# Reading an antibody interface with a PqqD family protein

An arginine on one of the target's helices offers its long, positively charged side chain to the antibody's CDR-H3 loop. The target is a PqqD family protein from an unclassified Rathayibacter, and the binder is an antibody Fv.

Target sequence: MRADTRRLRWRRHPDTAFVDVRGRILVLPLTPSPMSSPYAMQASVAEAWRVLAADAQDFTDIAERLALLHGVAADTIVDDLERMLTEMEKLMLVESLR

Starting design: VH: EVQLVQSGAEVKKPGSSVKVSCKASGGTSNFYVISWVRQAPGQGLEWMGGISIVYGTTNYAQKFQGRVTITADESTSTAYMELSSLRSEDTAVYYCARIDVYGSGDDIPSWGQGTLVTVSS VL: NFMLTQPHSVSESPGKTVTISCTRSSGSIGSHLLYWYQQRPGSAPTTVIYRGNKRPSGVPDRFSGSIDSSSNSASLTISGLKTEDEADYYCQSYDSSLRTYVFGGGTKLTVL

The two are predicted to dock like this:
Amino acid sequence: MRADTRRLRWRRHPDTAFVDVRGRILVLPLTPSPMSSPYAMQASVAEAWRVLAADAQDFTDIAERLALLHGVAADTIVDDLERMLTEMEKLMLVESLR
Amino acid sequence: EVQLVQSGAEVKKPGSSVKVSCKASGGTSNFYVISWVRQAPGQGLEWMGGISIVYGTTNYAQKFQGRVTITADESTSTAYMELSSLRSEDTAVYYCARIDVYGSGDDIPSWGQGTLVTVSS
Amino acid sequence: NFMLTQPHSVSESPGKTVTISCTRSSGSIGSHLLYWYQQRPGSAPTTVIYRGNKRPSGVPDRFSGSIDSSSNSASLTISGLKTEDEADYYCQSYDSSLRTYVFGGGTKLTVL
């Protein structure tokens, strides 16, 4: 659980735009490549996106804010959050900073 | 800017209940938590419990478990705190505070103006 | 399930610097969801520090917050003290594991 992911700060990728429509997040990369398309986010991924910001946040802050919304312990969230951030980073929707 | 407006002062008899409201305005989303905090005359701040508005999830301080009920009406952006079996030591100013968790990370607590509840025989 | 301990009172002269401590009794103190509030007599609290060391817009830059993990404490530092800083100051932390908020006992700051 002491992965580098949890020691990093995370933000929405600066080259994205999004809308929040009826419980879904639609994210559009602003610097499109031939394979660019909007991404739809639902459920827990959409929630994580909503807690992220243009400014970077510590992983633990993101986990605590999600835990606060759900009224649960943050340690019940950290594995899922790490997975979601890692997947979104692969898609260039979020970025990590030291 | 977020504003929280609470219901007016109340005078109650011992053994009765009080329900204080807290209406939120000026936020950009319903992704926030409302906490209820009280302050007896000359005393410090004491957390009573809270609610996540969008999910309705509540948490209560152990001291108030069984006497406090916190609810919310998301359609009117209003949270409620009901305290039952009132005693004279429940005389206090009751505050609500809001923490937003949507975007930016500006999770700065905003406070309501307070509601004085006086419990007297 | 933890306590936050603050000094009952502190005092200092105008223009000087004061530091108010907030020591956590068990578990590690962290900056996430750690707040400092100012409360003037008869008024609602206002937030002067959030996330341990960040200042809301409109709060003078002479207010600062810090965390000292070795003493398991947070500190509020007010430099260039003004008479208007005379107030009660509270620290607060949230423990998502216990799903509780805890306030410190409060510190009365007197500016002499």

Every structure and binding effect here is computed, not measured. Binder residues are marked VH or VL and numbered sequentially along each chain; unmarked residues belong to the target.

At the start, CDR-H3 reaches that arginine, R65, along with R50. CDR-H2 lies against L69 and H70, while the VL loops cover E64, L68 and the loop from G71 to A74. Each design is built on the running best and compared with it.

## 1. VH S104D/VL Y101W

Is predicted binding gained or reduced with VH S104D/VL Y101W?

Result: Gained, and both changes are carried forward. In CDR-H3, the serine only grazes L52 and A53, whereas aspartate forms a salt bridge with R12 and a hydrogen bond to the A54 backbone. In CDR-L3, the larger tryptophan ring rests on L68, which tyrosine hardly reaches. VL S96 loses its bond to A74. Both changes look useful, but neither can be credited alone.

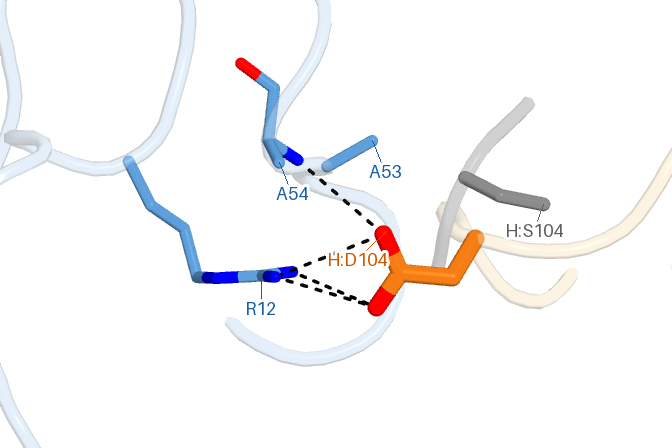
VH S104D beside R12, A53 and A54, with the old side chain gray, the new one orange and target residues blue. These views use one predicted model apiece and draw its polar contacts as dashes; a bond that most other predictions lack is treated as absent in the text.

## 2. VH S52F/VL S96W

Is VH S52F/VL S96W harmful or helpful to the modelled complex?

Result: Very harmful, so the running best stands. VH S52 in CDR-H2 hydrogen-bonds to the L69 backbone, and VL S96 in CDR-L3 brushes E64 and V72 to A74. With both replaced, the binder cannot be placed reliably, leaving no new contacts to interpret. One or both rings may be too bulky.

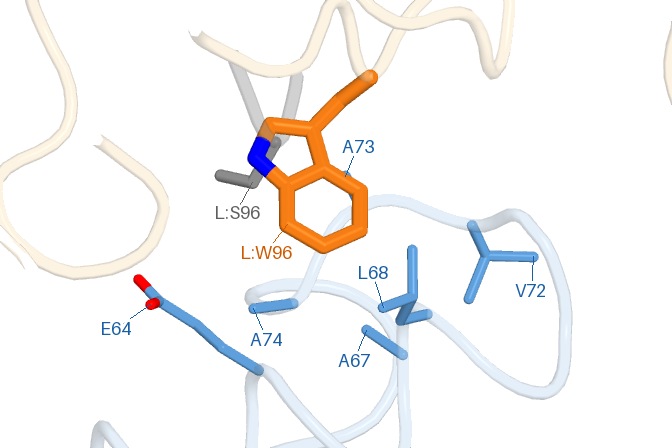
VL S96W with target E64, A67, L68 and V72 to A74.

## 3. VH F31I

Does VH F31I strengthen or weaken the predicted complex?

Result: It does neither, and phenylalanine stays. Both side chains lie against R50 and L69 from CDR-H1, and VH Y55 picks up contact with E47. An aromatic ring seems unnecessary here.

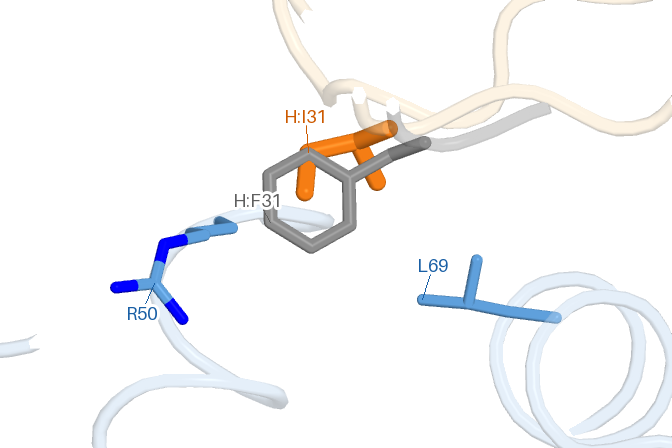
VH F31I beside target R50 and L69.

## 4. VL R99S

True or false: with VL R99S, the binder is no longer predicted to bind as well as the running best.

Result: False; predicted binding improves, and the change is kept. The CDR-L3 arginine leans on G71 and V72, while serine hydrogen-bonds to their backbone. VH T57 and VH N59 also gain bonds to the backbone of H70 and G71, respectively. A shorter side chain may let both chains settle around this loop.

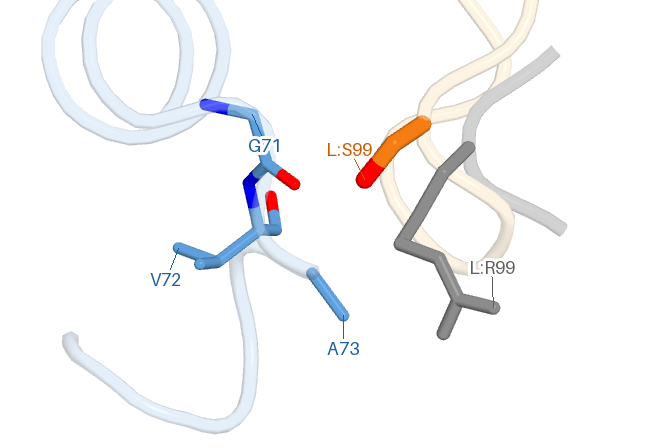
VL R99S beside target G71, V72 and A73.

## 5. VL S96Y

Could VL S96Y boost the binder's affinity for the target?

Result: No, predicted binding drops sharply, and serine stays. In the running best, this CDR-L3 serine bonds to E64, and its backbone pairs with that of A74. Tyrosine still bonds to E64 but loses the backbone pairing, and VH T57 lets go of H70 and G71. The ring probably displaces the loop, a cost that a new bond from VL H32 to T60 does not cover.

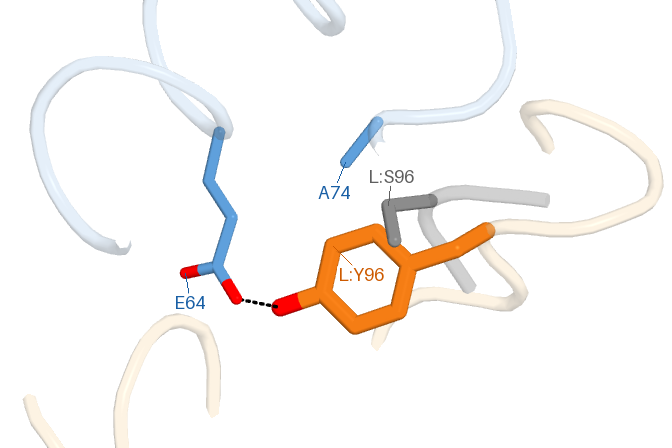
VL S96Y beside target E64 and A74.

## 6. VH Y55N

Is computed binding gained or reduced with VH Y55N?

Result: Gained, making this the running best. The CDR-H2 tyrosine spreads over E47, L69 and H70; asparagine keeps to H70 and hydrogen-bonds to its backbone. VH V33 and VH V54 now meet L69, and VH S52 meets H70, although VH T57 loses H70 and VL H32 loses E64. The compact amide seems to let its neighbours move closer.

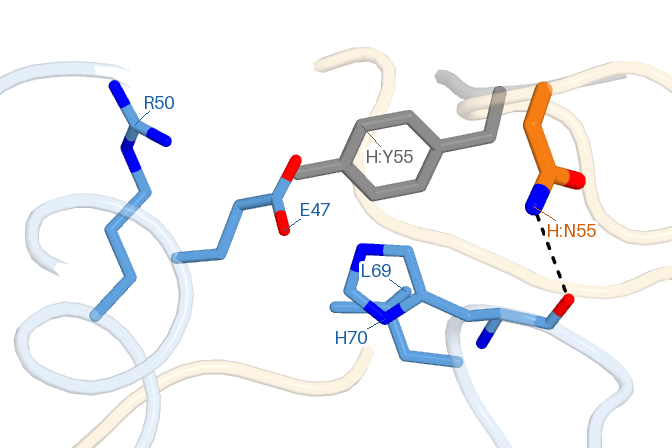
VH Y55N with target E47, R50, L69 and H70.

## 7. VL S99R

Is VL S99R harmful or helpful to the modelled complex?

Result: Neither; it is roughly neutral, and serine stays. Arginine trades the bond to the V72 backbone for contact along G71, V72 and A73. Serine's advantage in design 4 may therefore depend on its surroundings, which now include VH N55. The contacts do not settle why.

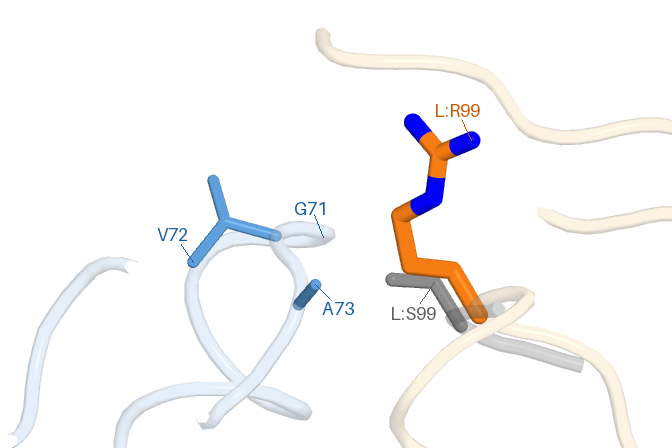
VL S99R beside target G71, V72 and A73.

## 8. VH N55Y/VL S99K

Does VH N55Y/VL S99K strengthen or weaken the predicted complex?

Result: It weakens it greatly, and neither change is kept. Tyrosine bonds to E47 but gives up the H70 backbone, while VH V33 loses L69 and VH S52 and VH V54 lose H70. Lysine lies along G71 and V72 without serine's hydrogen bond. Design 6 suggests that tyrosine contributes to the loss; lysine's share is unknown.

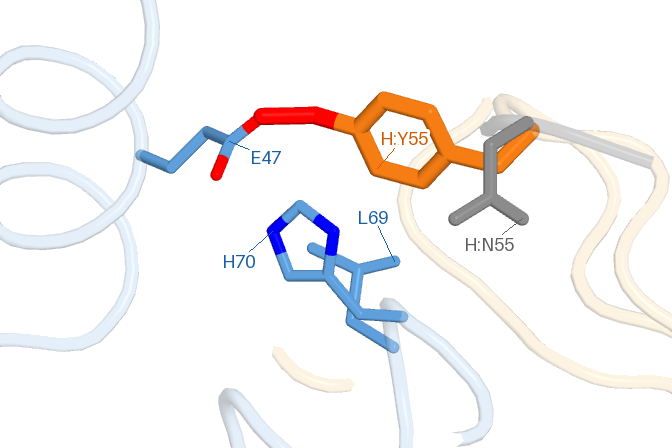
VH N55Y beside target E47, L69 and H70.

## 9. VH N59L/VL S96K

True or false: with VH N59L/VL S96K, predicted binding falls short of the running best.

Result: True, by a wide margin, so both are dropped. Leucine in CDR-H2 touches G71 but has no polar group to bond with its backbone as asparagine does. Lysine loses serine's hold on E64 and A74 and only skims A73. Either lost backbone bond could matter.

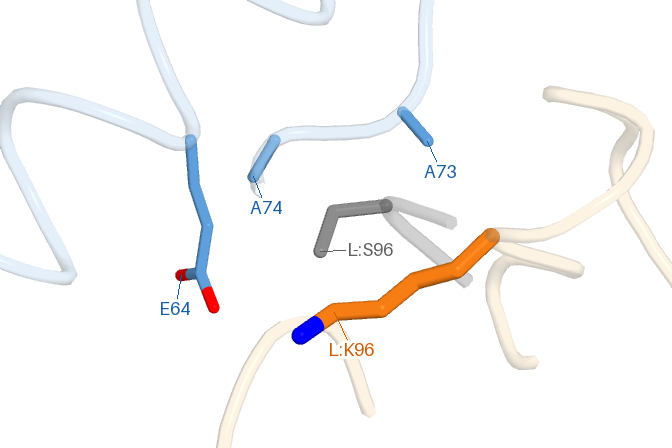
VL S96K beside target E64, A73 and A74.

## 10. VL L33V

Could VL L33V boost binding to the target?

Result: No, it is predicted to reduce binding, and leucine stays. From CDR-L1, leucine sits against E64 and L68, a helical turn apart. Valine, one carbon shorter, scarcely reaches them, and VL H32 and VL S96 lose contact with R65 and E64, respectively. Reach appears to matter as well as hydrophobicity.

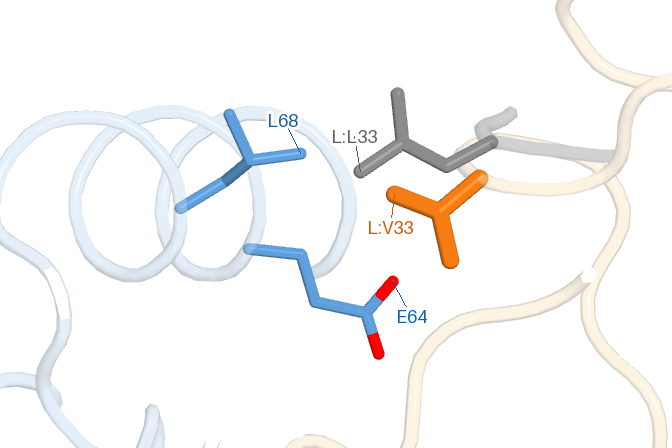
VL L33V beside target E64 and L68.

## 11. VH S52I

Is predicted binding gained or reduced with VH S52I?

Result: Greatly reduced, so the running best stands. This CDR-H2 serine bonds to the backbone of L69 and G71 and touches H70. Isoleucine merely rests on L69, and VH V54 loses L69 and H70; new bonds elsewhere do not compensate. A small hydroxyl side chain seems to suit this spot, which is also consistent with design 2.

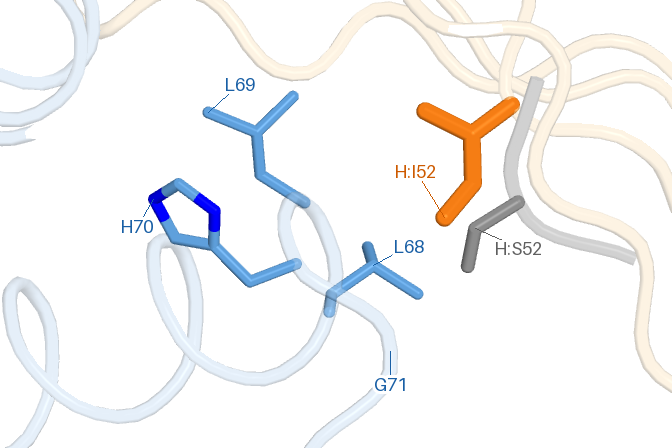
VH S52I with target L68, L69, H70 and G71.

## 12. VH F31R/VL S99R

Is VH F31R/VL S99R harmful or helpful to the computed complex?

Result: Neither, and the pair is set aside. VH R31 retains phenylalanine's contacts with R50 and L69 and adds a salt bridge to E47, but repulsion from R50 may cancel that gain. VL R99 again exchanges a backbone bond for contact along the target loop.

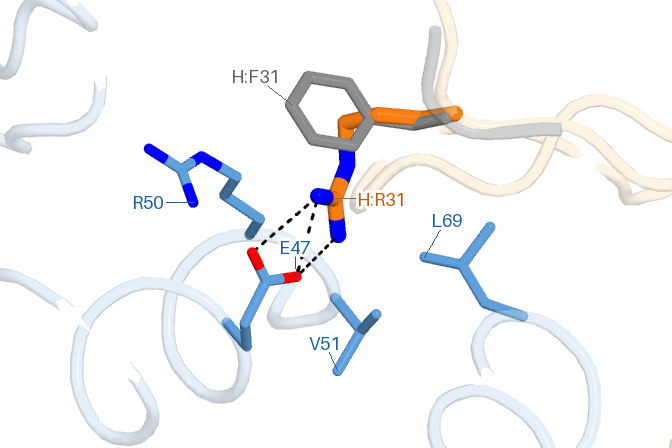
VH F31R with target E47, R50, V51 and L69.

## 13. VH D107E

Does VH D107E strengthen or weaken the modelled complex?

Result: It does neither, and aspartate stays. Either acid forms a salt bridge from CDR-H3 to R65, so the extra length seems tolerable while the charge is preserved. VH F31 loses contact with L69 at no evident cost.

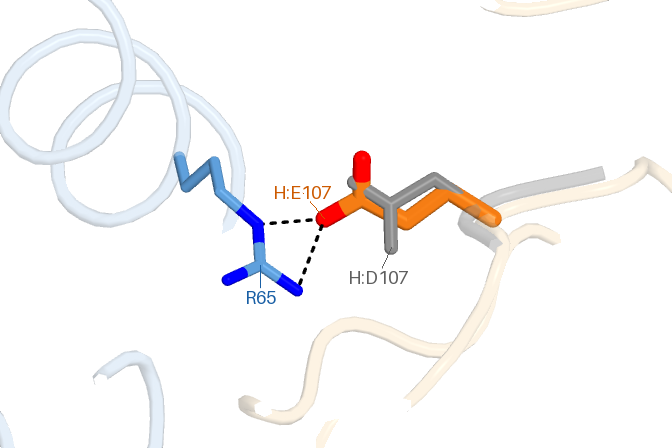
VH D107E beside target R65.

## 14. VH G105Q

True or false: with VH G105Q, the binder is expected to bind less well than the running best.

Result: False; predicted binding is about as good, and glycine stays. The glycine backbone in CDR-H3 bonds to R65, which glutamine only brushes. VH Y102 also loses its bond to R65 but gains one to D20 and contact with R50, perhaps balancing the losses.

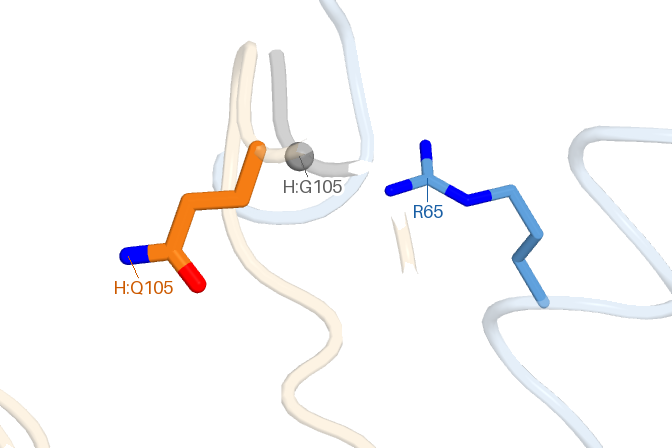
VH G105Q beside target R65.

## 15. VL Y94R

Could VL Y94R boost the binder's affinity?

Result: No, predicted binding stays level, and tyrosine remains. Arginine preserves this CDR-L3 position's contact with L68 and adds a salt bridge to E64. Meanwhile, VH D104 loses R12, A53 and A54. The local gain may be offset across the interface.

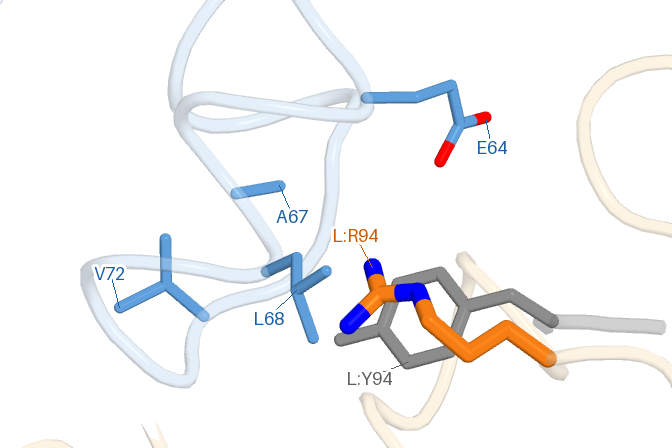
VL Y94R with target E64, A67, L68 and V72.

## 16. VH G103S

Is modelled binding gained or reduced with VH G103S?

Result: Reduced, so glycine stays. Its backbone in CDR-H3 bonds to R65 and to the backbone of R50. Serine keeps the R50 bond and touches V51, but both it and VH Y102 lose their bonds to R65. Lacking a side chain, glycine may allow the loop shape that best receives this arginine.

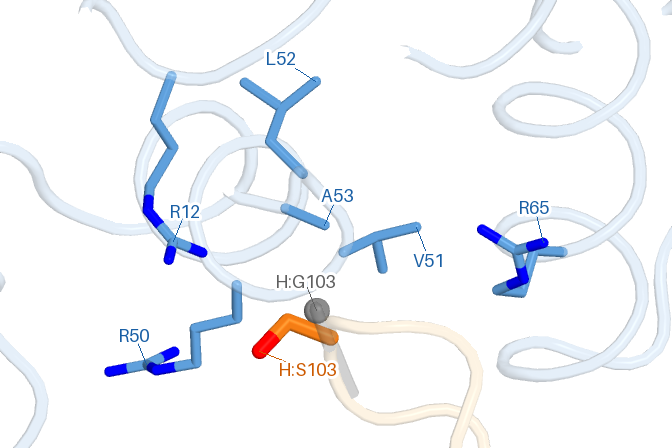
VH G103S with target R12, R50 to A53 and R65.

## 17. VL H32N

Is VL H32N harmful or helpful to the predicted complex?

Result: Neither; it is about neutral, and histidine stays. Both residues contact D61 and R65 from CDR-L1, and asparagine adds hydrogen bonds to E64, R65 and the D61 backbone. VH contacts shift both ways, with VH F31 gaining E47 and V51 while VH Y102 loses its R65 bond. Extra hydrogen bonds need not improve predicted binding.

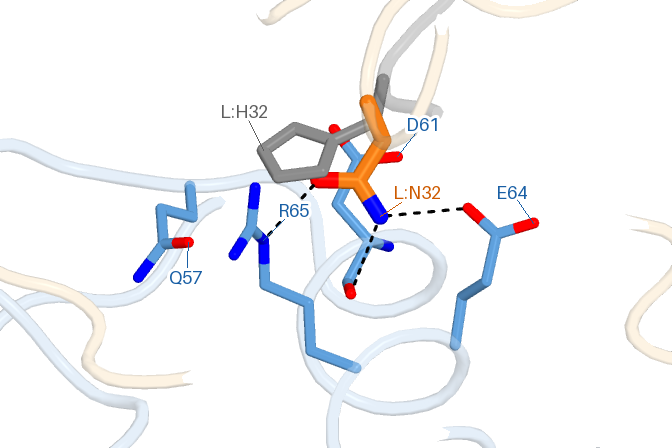
VL H32N with target Q57, D61, E64 and R65.

## What this target wants

The overall best is design 6, carrying VH Y55N/S104D and VL R99S/Y101W. It is predicted to bind far better than the start, with a confidently modelled interface.

Final design: VH: EVQLVQSGAEVKKPGSSVKVSCKASGGTSNFYVISWVRQAPGQGLEWMGGISIVNGTTNYAQKFQGRVTITADESTSTAYMELSSLRSEDTAVYYCARIDVYGDGDDIPSWGQGTLVTVSS VL: NFMLTQPHSVSESPGKTVTISCTRSSGSIGSHLLYWYQQRPGSAPTTVIYRGNKRPSGVPDRFSGSIDSSSNSASLTISGLKTEDEADYYCQSYDSSLSTWVFGGGTKLTVL

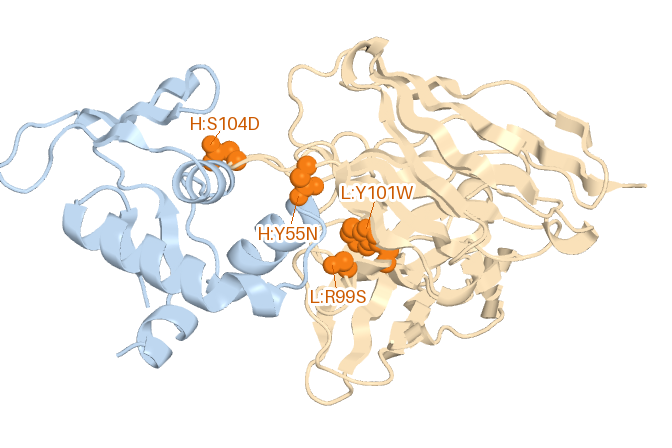
The whole final complex, with the target pale blue, the binder pale orange and side chains that differ from the start as orange spheres.

Along the target backbone from L69 to A74, the predictions favor small polar residues: serine at VH 52 and VL 96, and asparagine at VH 55. VH N59 also bonds here, though it is never changed alone. VL 99 is more permissive, with arginine matching serine once VH N55 is present.

Around L68, they favor hydrophobic side chains with enough reach, most clearly VL L33, accompanied by VL Y94, VL W101 and VH V33. Around R65, they favor glycine at VH 103 and accept either acid at VH 107. VH D104 pairs with R12, though its benefit is seen only together with VL W101.

VH 31, VH 105, VL 32 and VL 94 tolerate the alternatives tried without predicted gain. The predictions argue against bulky side chains at VH 52, VH 55 and VL 96, shortening VL L33, and adding a side chain at VH 103.